The target is a type II toxin-antitoxin system death-on-curing family toxin from unclassified Candidatus Dependentiae.

Target sequence: MTKSIKFLQAKEILEIHKNIIETYGGALGIRSNHLFLSAIAQPEFKIQNKYVHKNIYLMTAAYLFHLIKNHPFVDGNKRTSVASALLFLTINKTKINITEKQLTELSLKTATTKITKEKIAAILKK

Starting nanobody, numbered sequentially like the target: QVQLVESGGGSVQAGGSLRLSCAASGKSLFGRPVGWFRQAPGKEREGVAALFSLLGLTYYADSVKGRFTVSLDNAKNTVYLQMNSLKPEDTALYYCAASKRLGLVTLAPEEYDYWGQGTQVTVSA

Structure prediction before any mutation:
């Protein structure tokens, strides 16, 4: 029996964003709805009916990467991106052996360097 | 290190309500799984409710679903268990627990690393 991958809906990510702003402060809201929708579409994107992101870790990396790079929120983009990646893994019952601190460091590296989604996925899979 | 202290336990008649509190020091509960567990005499510890506030996730044991509500007051770093429509079978020592890893939100006690001392809840018929 093949289990399908459960992708995040916009409303789930927006709820995460709200929780983050309520906890850490900053301005609530989307800076660019287009960049938000573009970022969250990437993990499930298909070419010729095949996922571009070939496994769950690469899809997770796509959430982290594109939400960070597109910067769709007024505030809390890195934290929202990390939490979105974690939610995706959680709803797909996928454990990772990375600490919160390590994932936070990875998000900063994603924001400040040219790290690839493939390298991010390899770090998550370890 | 996270230190967890439960309070709010006591004796109540069946049908009554209690609210348990679990105050945390050290690290924030917002960003990690937090759970409520209970242990009746002669029985194994069982999960009651779990919460991962950062992710907006809650989970309840079937036996308490609809009667118990878990929540977090982030400003006080305190998790609550609101227990309504209490039954004698809810009698137990109640513990709160927190995970240090980014694991799944679960009612499995072995996934939790920090534990409180417990607060007694007694429900008389």
């Amino acid at each position: 029996m093949t289990k399908s991958i459960k992708f995040l809906q916009a409303k789930e990510i927006l709820e995460i964003h709200k929780n983050i702003i309520e906890t850490y402060g900053g301005a609530l809201g989307i800076r660019s709805n287009h960049l938000f929708l573009s970022a969250i579409a990437q993990p499930e994107f298909k070419i010729q009916n095949k996922y571009v992101h070939k496994n769950i870790y690469l899809m997770t990396a796509a959430y982290l990467f594109h939400l960070i790079k597109n910067h769709p929120f007024v505030d809390g983009n890195k934290r929202t991106s990390v939490a979105s990646a974690l939610l995706f893994l959680t709803i797909n019952k996928t454990k990772i052996n990375i600490t919160e601190k390590q994932l936070t460091e990875l998000s900063l590296k994603t924001a400040t360097t040219k790290i690839t989604k493939e390298k991010i996925a390899a770090i998550l899979k370890k | 290190q996270v230190q967890l202290v439960e309070s709010g336990g006591g004796s109540v008649q069946a049908g009554g309500s209690l609210r348990l509190s679990c105050a945390a020091s050290g690290k924030s509960l917002f960003g990690r799984p937090v759970g409520w567990f209970r242990q009746a005499p002669g029985k194994e510890r069982e999960g009651v409710a779990a919460l991962f506030s950062l992710l907006g996730l809650t989970y309840y044991a079937d036996s308490v679903k609809g009667r118990f509500t878990v929540s977090l007051d982030n400003a006080k770093n305190t998790v609550y268990l609101q227990m309504n429509s209490l039954k004698p079978e809810d009698t137990a020592l109640y513990y709160c627990a927190a995970s240090k890893r980014l694991g799944l939100v679960t009612l499995a006690p072995e996934e939790y690393d920090y534990w409180g001392q417990g607060t007694q809840v007694t429900v008389s018929a």

All structures and binding effects here are computed predictions, not measurements.

## Design 1

Problem: Binder Ser53 makes a backbone hydrogen bond with target Asn19, Gly56 grazes that residue, and Leu55 rests against target Ala83, Leu86 and Leu87. Might Ser53Gly, Leu55Met and Gly56His together be expected to weaken binding?

Solution: Yes, far poorer binding is expected, and the starting sequence remains the incumbent. No reliable complex emerges. Moving a glycine within CDR2 may alter the loop's shape, but the three effects cannot be separated.

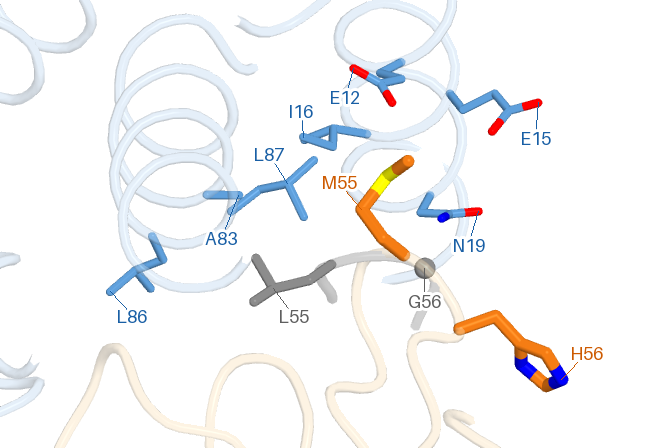
Leu55Met and Gly56His near target Asn19, Ala83, Leu86 and Leu87, with old side chains gray, new ones orange and target residues blue. In every panel, a dashed line is a polar contact in that particular model; the text counts only contacts that most of the models share.

## Design 2

Problem: Binder Phe30 lies against target Asn19, Thr23 and Tyr24, Leu54 against target Ile20 and Ala83, and Leu57 against target Leu87. Imagine Phe30Tyr, Leu54Asp and Leu57Arg together. How would affinity compare?

Solution: Predicted affinity is much lower than the incumbent's, and the binder's placement is uncertain. Two leucines facing nonpolar surface become charged, and burying charge is usually costly.

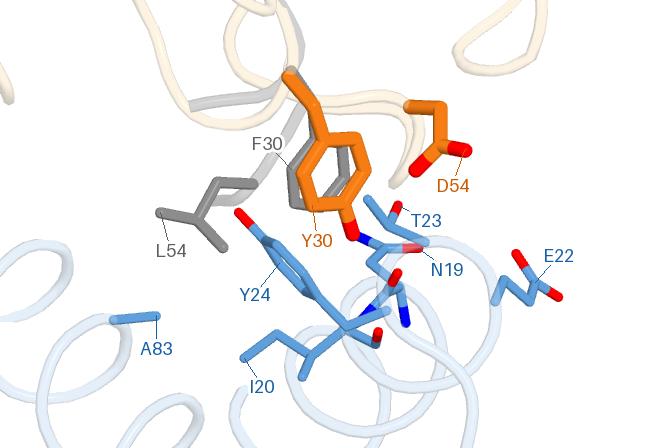
Phe30Tyr and Leu54Asp, overlaid on the earlier pose, near target Asn19, Ile20, Thr23, Tyr24 and Ala83.

## Design 3

Problem: Binder Phe52 has no consistent contact with the target. Would Phe52His tighten or loosen the grip?

Solution: Loosen it, the prediction says, with no dependable binding arrangement. Contacts do not explain this, though the ring may help support CDR2 in this sequence.

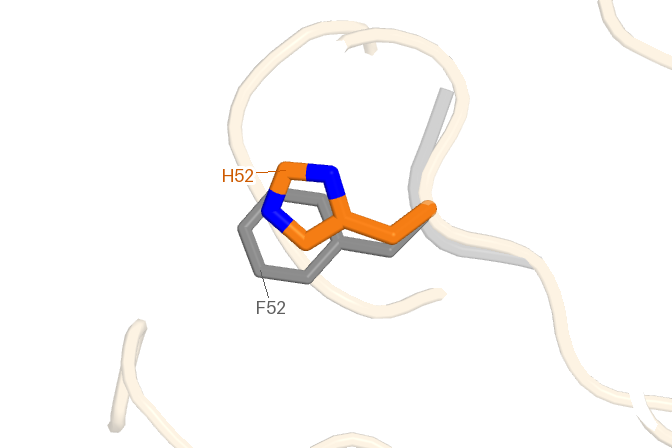
Phe52His, overlaid on the earlier pose, with no target residue close enough to draw.

## Design 4

Problem: Binder Gly103, in CDR3, makes no lasting contact. Might Gly103Asn be expected to bind more poorly?

Solution: No, it is predicted to bind far better and becomes the incumbent. Asn103 nestles against target Leu89, Lys95 and Ile96, hydrogen-bonds to the backbone of target Thr94 and Ile96, and makes a backbone hydrogen bond with target Thr90. Binder Arg32 also gains a salt bridge to target Glu100. A target loop offers backbone groups that a short amide can pair with, which probably explains the gain.

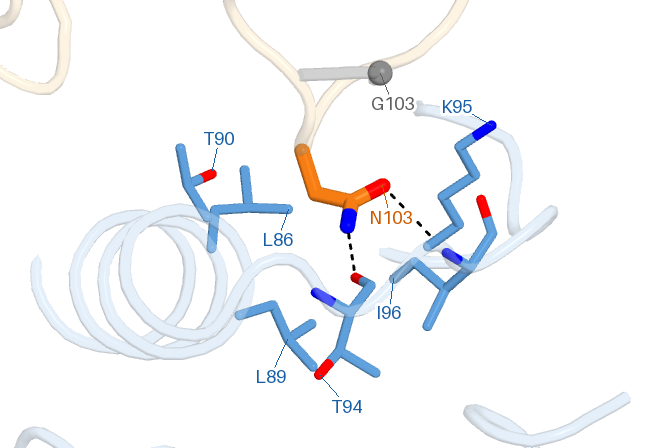
Gly103Asn among target Leu89, Thr90, Thr94, Lys95 and Ile96.

## Design 5

Problem: Suppose the only difference from the incumbent is Leu54Lys, replacing the side chain that covers target Ile20 and Ala83. How would affinity compare?

Solution: It is predicted to be lower. The binder shifts, and Lys54 forms a salt bridge with target Glu100 and a backbone hydrogen bond with target Tyr24. Binder Arg32 loses its own bridge, and Phe30 and Ser53 lose contacts with target Asn19. The new ion pair apparently cannot repay the lost nonpolar fit.

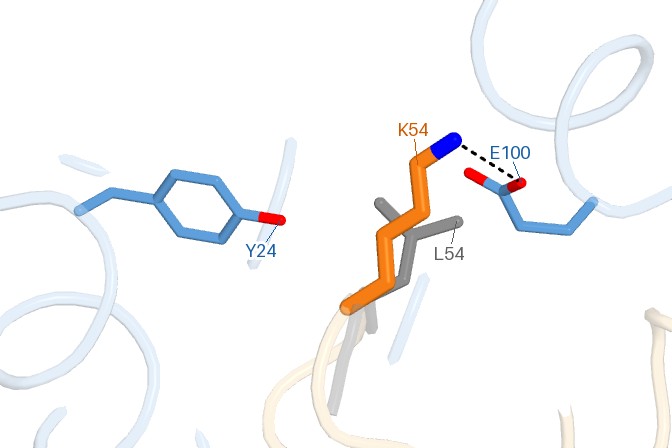
Leu54Lys with target Tyr24 and Glu100, the old binder overlaid on the new pose.

## Design 6

Problem: Binder Leu55 covers target Ala83, Leu86 and Leu87, while Asn103 both packs against and bonds to the target's Thr94 to Ile96 loop. Would Leu55Tyr with Asn103Gln tighten or loosen the grip?

Solution: The modelled grip loosens. Tyr55 reaches target Ile16 and bonds to the backbone of target Ala83, but binder Leu57 loses target Leu87 and Thr90. Gln103 keeps the loop hydrogen bonds without the packing. Either larger side chain may fit less snugly.

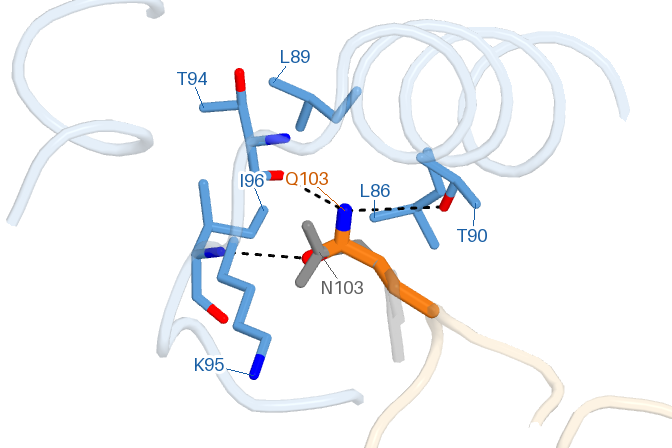
Asn103Gln beside target Leu89, Thr90, Thr94, Lys95 and Ile96.

## Design 7

Problem: Binder Phe30 sits against target Asn19, Thr23 and Tyr24, and Leu104 against target Lys95. Should we expect poorer binding from Phe30Tyr with Leu104Gly?

Solution: No, predicted binding improves, and both changes enter the incumbent. Tyr30 keeps the ring contacts and adds hydrogen bonds to target Asn19 and Thr23, while Gly104 only brushes target Thr90. A hydroxyl plausibly suits this partly polar helix face, although the glycine may contribute too.

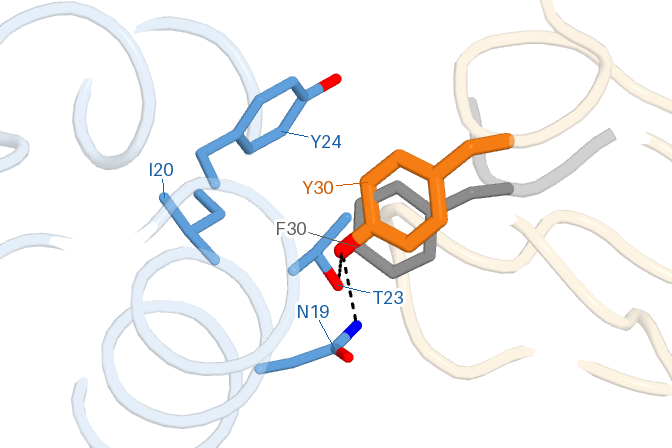
Phe30Tyr against target Asn19, Ile20, Thr23 and Tyr24.

## Design 8

Problem: Binder Val105 does not regularly meet the target. Imagine Val105Leu alone. Where would affinity stand?

Solution: Below the incumbent's, by prediction. Leu105 scarcely reaches target Thr90. Binder Leu102 gains target Thr99 while Tyr30 loses packing against target Asn19, an exchange that offers no clear explanation.

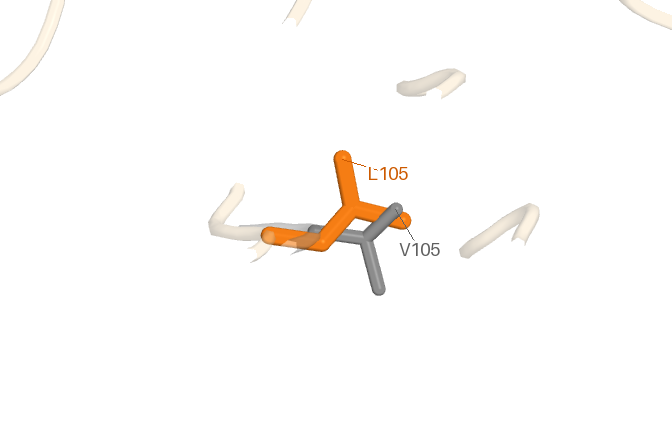
Val105Leu, with no target residue near enough to show.

## Design 9

Problem: Binder Gly31 skims target Glu100, Ser53 makes its backbone bond with target Asn19, and Asn103 contacts target Lys95 and bonds to the Ile96 backbone. Would Gly31Met, Ser53Ala and Asn103Thr tighten or loosen the grip?

Solution: Probably neither: predicted binding is similar, so the incumbent stays. Met31 leans on target Glu100, and Ala53 keeps the bond, which evidently needs no serine hydroxyl. Thr103 trades its hydrogen bond for packing against target Leu89 and Ile96. Gains and losses may cancel.

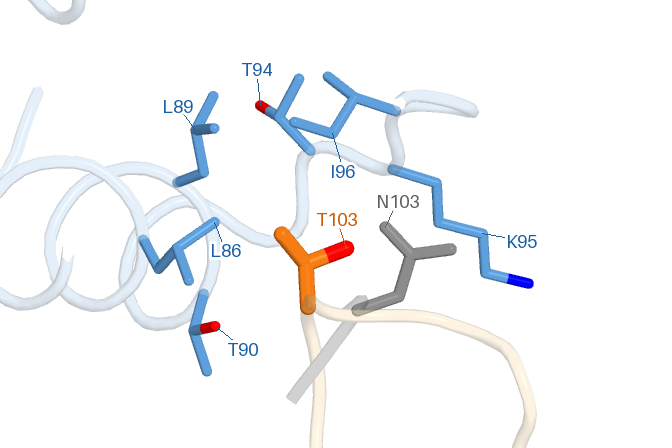
Asn103Thr near target Leu89, Thr90, Lys95 and Ile96.

## Design 10

Problem: Might Asn103Ser alone, shortening the side chain that meets target Lys95 and the Ile96 backbone, be expected to weaken binding?

Solution: Yes, poorer binding is expected. Ser103 retains both interactions, so the contacts leave this unexplained. Perhaps serine fills the site less completely.

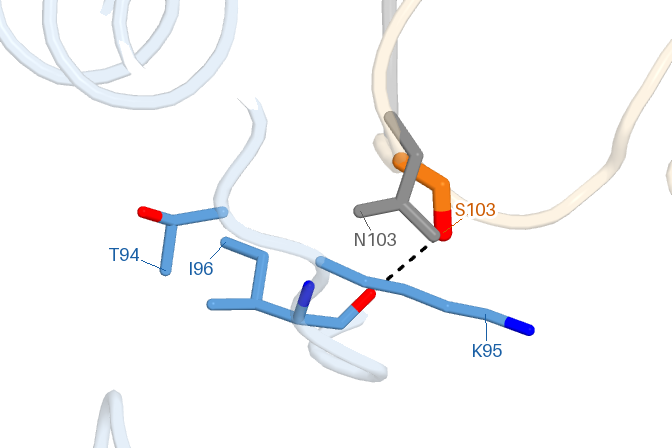
Asn103Ser beside target Thr94, Lys95 and Ile96.

## Design 11

Problem: Binder Tyr30 hydrogen-bonds to target Asn19 and Thr23, and Ser53 also bonds to that asparagine. Picture Tyr30Phe with Ser53Thr. How would affinity compare?

Solution: The computed affinity falls below the incumbent's. Phe30 still meets target Thr23 and Tyr24 but makes neither hydrogen bond, and Thr53 hardly reaches target Asn19. Losing hold of that asparagine is a likely cost, to which both changes may contribute.

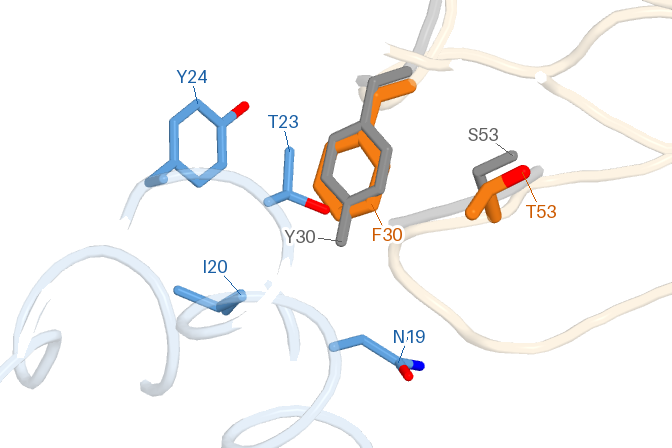
Tyr30Phe and Ser53Thr facing target Asn19, Thr23 and Tyr24.

## Design 12

Problem: Binder Leu54 covers target Ile20 and Ala83, and Leu102 lies against target Leu86 and Glu100. Would Leu54Thr with Leu102Trp tighten or loosen the grip?

Solution: It is predicted to loosen greatly, with no trustworthy complex. Threonine may cover too little nonpolar surface, or tryptophan may crowd its site.

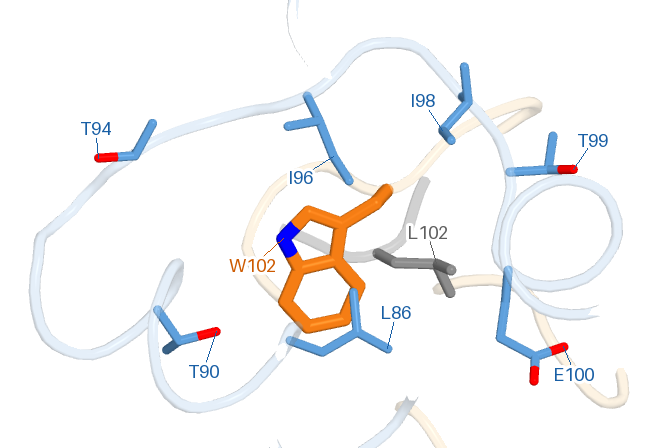
Leu102Trp near target Leu86, Ile96, Ile98 and Glu100.

## Design 13

Problem: Binder Phe52 now just grazes target Leu86. Might Phe52Trp be expected to bind more poorly?

Solution: Yes, far poorer binding is expected. Trp52 only brushes target Leu86 and Thr90, while binder Tyr30 and Ser53 both lose target Asn19. The bulkier ring seems to disturb nearby contacts while adding little itself.

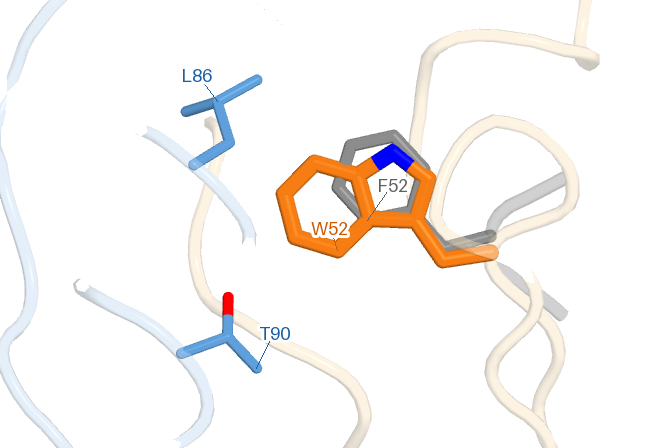
Phe52Trp near target Leu86 and Thr90.

## Design 14

Problem: Binder Phe52 grazes target Leu86, Ser53 bonds to target Asn19, and Glu111 forms a salt bridge with target Lys95. Imagine Phe52His, Ser53Ala and Glu111Asp together. How would affinity compare?

Solution: Predicted affinity is higher, and all three join the incumbent. His52 makes no steady contact, while Ala53 and Asp111 preserve their predecessors' bonds. Binder Arg101 now rests against target Lys95, and Asn103 gains hydrogen bonds to target Thr90 and the Thr94 backbone, although Arg32 loses its salt bridge.

The shorter acid may seat CDR3 better, but no single change can be credited. Phe52His was unfavorable alone in an earlier sequence, so its context appears to matter.

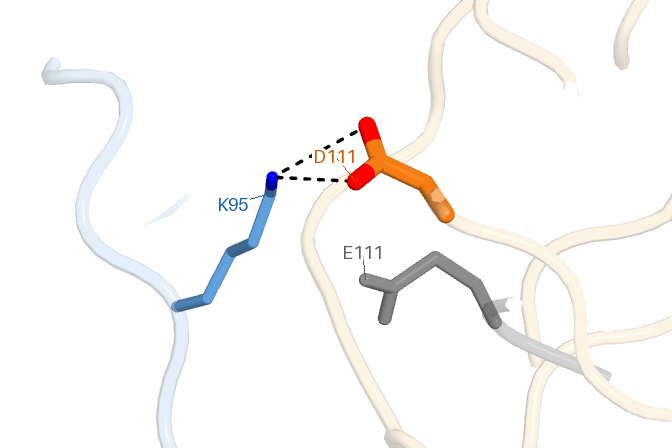
Glu111Asp with target Lys95.

## Design 15

Problem: Binder Leu54 and Leu55 together cover target Ile20, Ala83, Leu86 and Leu87, and Leu54 makes a backbone bond with target Asn19. Would Leu54Asn with Leu55Phe tighten or loosen the grip?

Solution: The modelled grip loosens sharply. Asn54 makes only glancing contacts. Phe55 keeps the leucine's partners and adds target Thr90, but binder Leu57 loses target Leu87 and Thr90, and Leu102 loses target Leu86. The amide probably suits this nonpolar patch poorly, and the ring may displace its neighbors.

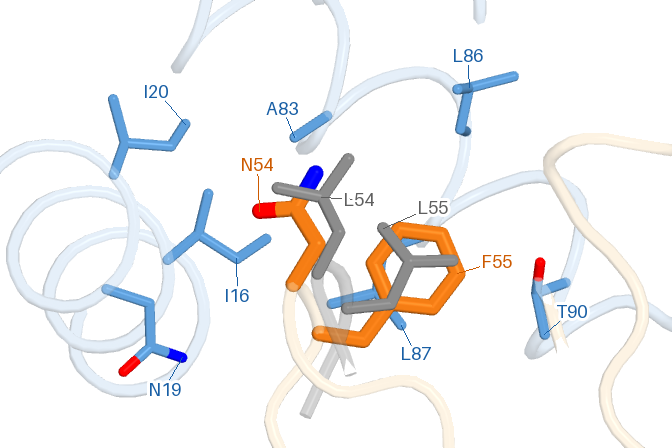
Leu54Asn and Leu55Phe over target Ile20, Ala83, Leu86, Leu87 and Thr90.

## Design 16

Problem: Binder Leu54 sits on target Ile20 and Ala83, and Leu57 on target Leu87 and Thr90. Should we expect Leu54Tyr with Leu57Gln to weaken binding?

Solution: Yes, predicted binding is much weaker. Tyr54 adds target Val82 and Leu86 and bonds to the backbone of target Arg79, but gives up the bond with target Asn19. Gln57 keeps only target Leu87. Extra reach apparently fails to make up for the fit of the two leucines.

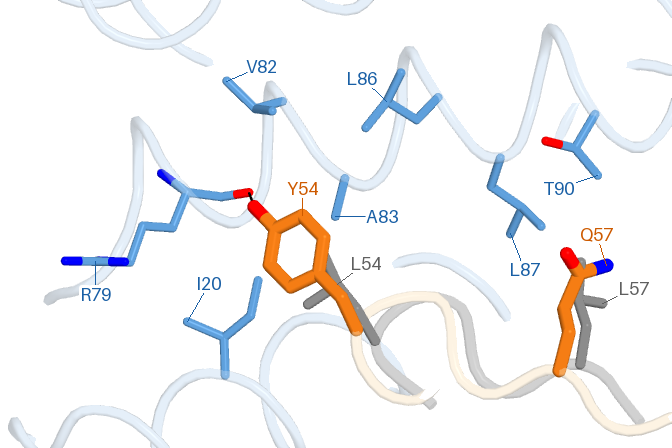
Leu54Tyr and Leu57Gln near target Ile20, Arg79, Ala83, Leu87 and Thr90.

## Design 17

Problem: Binder Tyr30 engages target Thr23 and Tyr24, Ala53 bonds to target Asn19, and Leu57 covers target Leu87 and Thr90. With Tyr30Glu, Ala53Glu and Leu57Asn, how would affinity compare?

Solution: It is predicted to be far lower, and the binder finds no convincing position. Two acids now face uncharged partners, and both ring and leucine are gone, any of which could be costly.

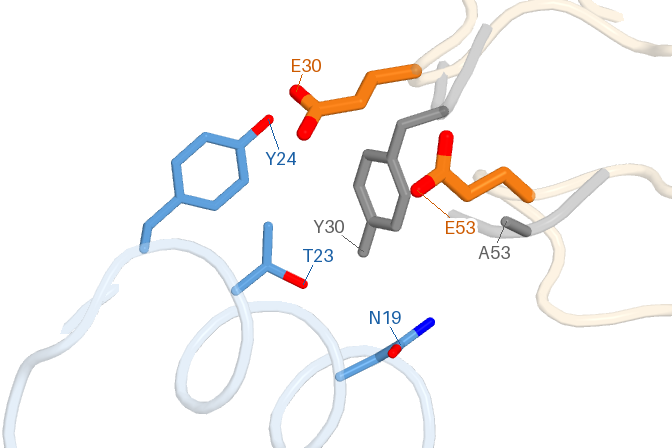
Tyr30Glu and Ala53Glu, overlaid on the earlier pose, by target Asn19, Thr23 and Tyr24.

## Design 18

Problem: Binder Leu54, Leu55 and Leu57 span target Ile20, Ala83, Leu86, Leu87 and Thr90. Would Leu54Asp, Leu55Asn and Leu57Thr tighten or loosen the grip?

Solution: A far looser grip is predicted, without a reliable complex. These more polar side chains would probably shed water and gain few hydrogen bonds in return.

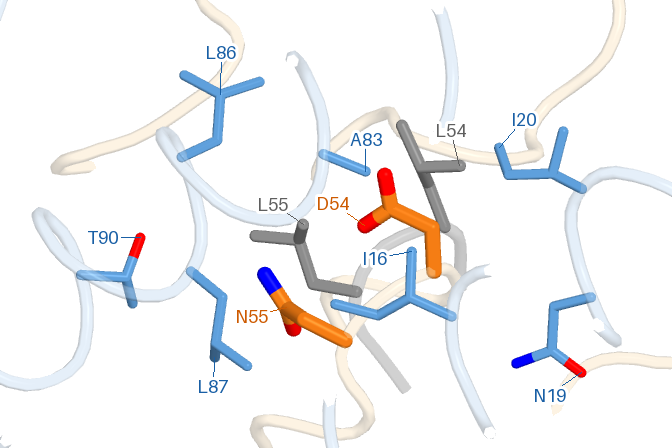
Leu54Asp and Leu55Asn near target Ile20, Ala83, Leu86 and Leu87.

## What the target wants

Design 14 is the best overall, with a confidently modelled interface and far better predicted binding than the start. It carries Phe30Tyr, Phe52His, Ser53Ala, Gly103Asn, Leu104Gly and Glu111Asp.

Final sequence: QVQLVESGGGSVQAGGSLRLSCAASGKSLYGRPVGWFRQAPGKEREGVAALHALLGLTYYADSVKGRFTVSLDNAKNTVYLQMNSLKPEDTALYYCAASKRLNGVTLAPEDYDYWGQGTQVTVSA

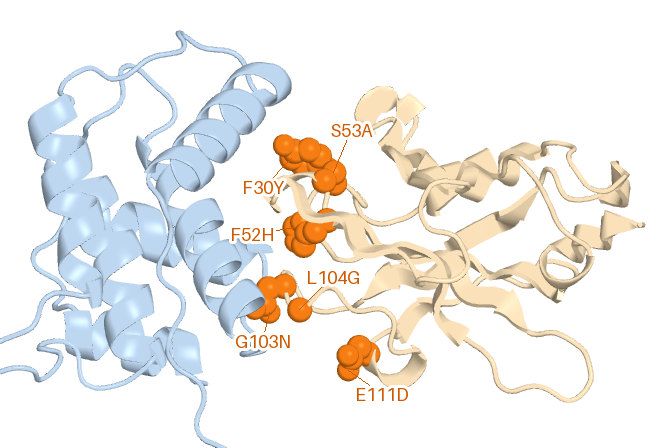
The final complex, with the target pale blue, the binder pale orange and changed side chains as orange spheres.

The predictions favor leucines at binder positions 54, 55 and 57, covering target Ile20, Ala83, Leu86, Leu87 and Thr90, with Leu102 alongside against target Leu86 and Glu100. Every design replacing one of these fares worse, although only Leu54Lys is tested alone.

Around this nonpolar center they favor well-placed polar groups. Binder Asn103, the clearest individual gain, bonds to target Thr90 and the backbone of target Thr94 and Ile96. Binder Tyr30 offers a ring and hydroxyl to the target's Thr23 and Tyr24 patch, and a small residue at 53 keeps a backbone bond with target Asn19. Binder Asp111 pairs with target Lys95, while Arg101 rests against that lysine and bonds to target Asn97.

The predictions argue against charged, polar or aromatic replacements for the CDR2 leucines, against shrinking Asn103 to serine, and against extra bulk at binder positions 52 and 105.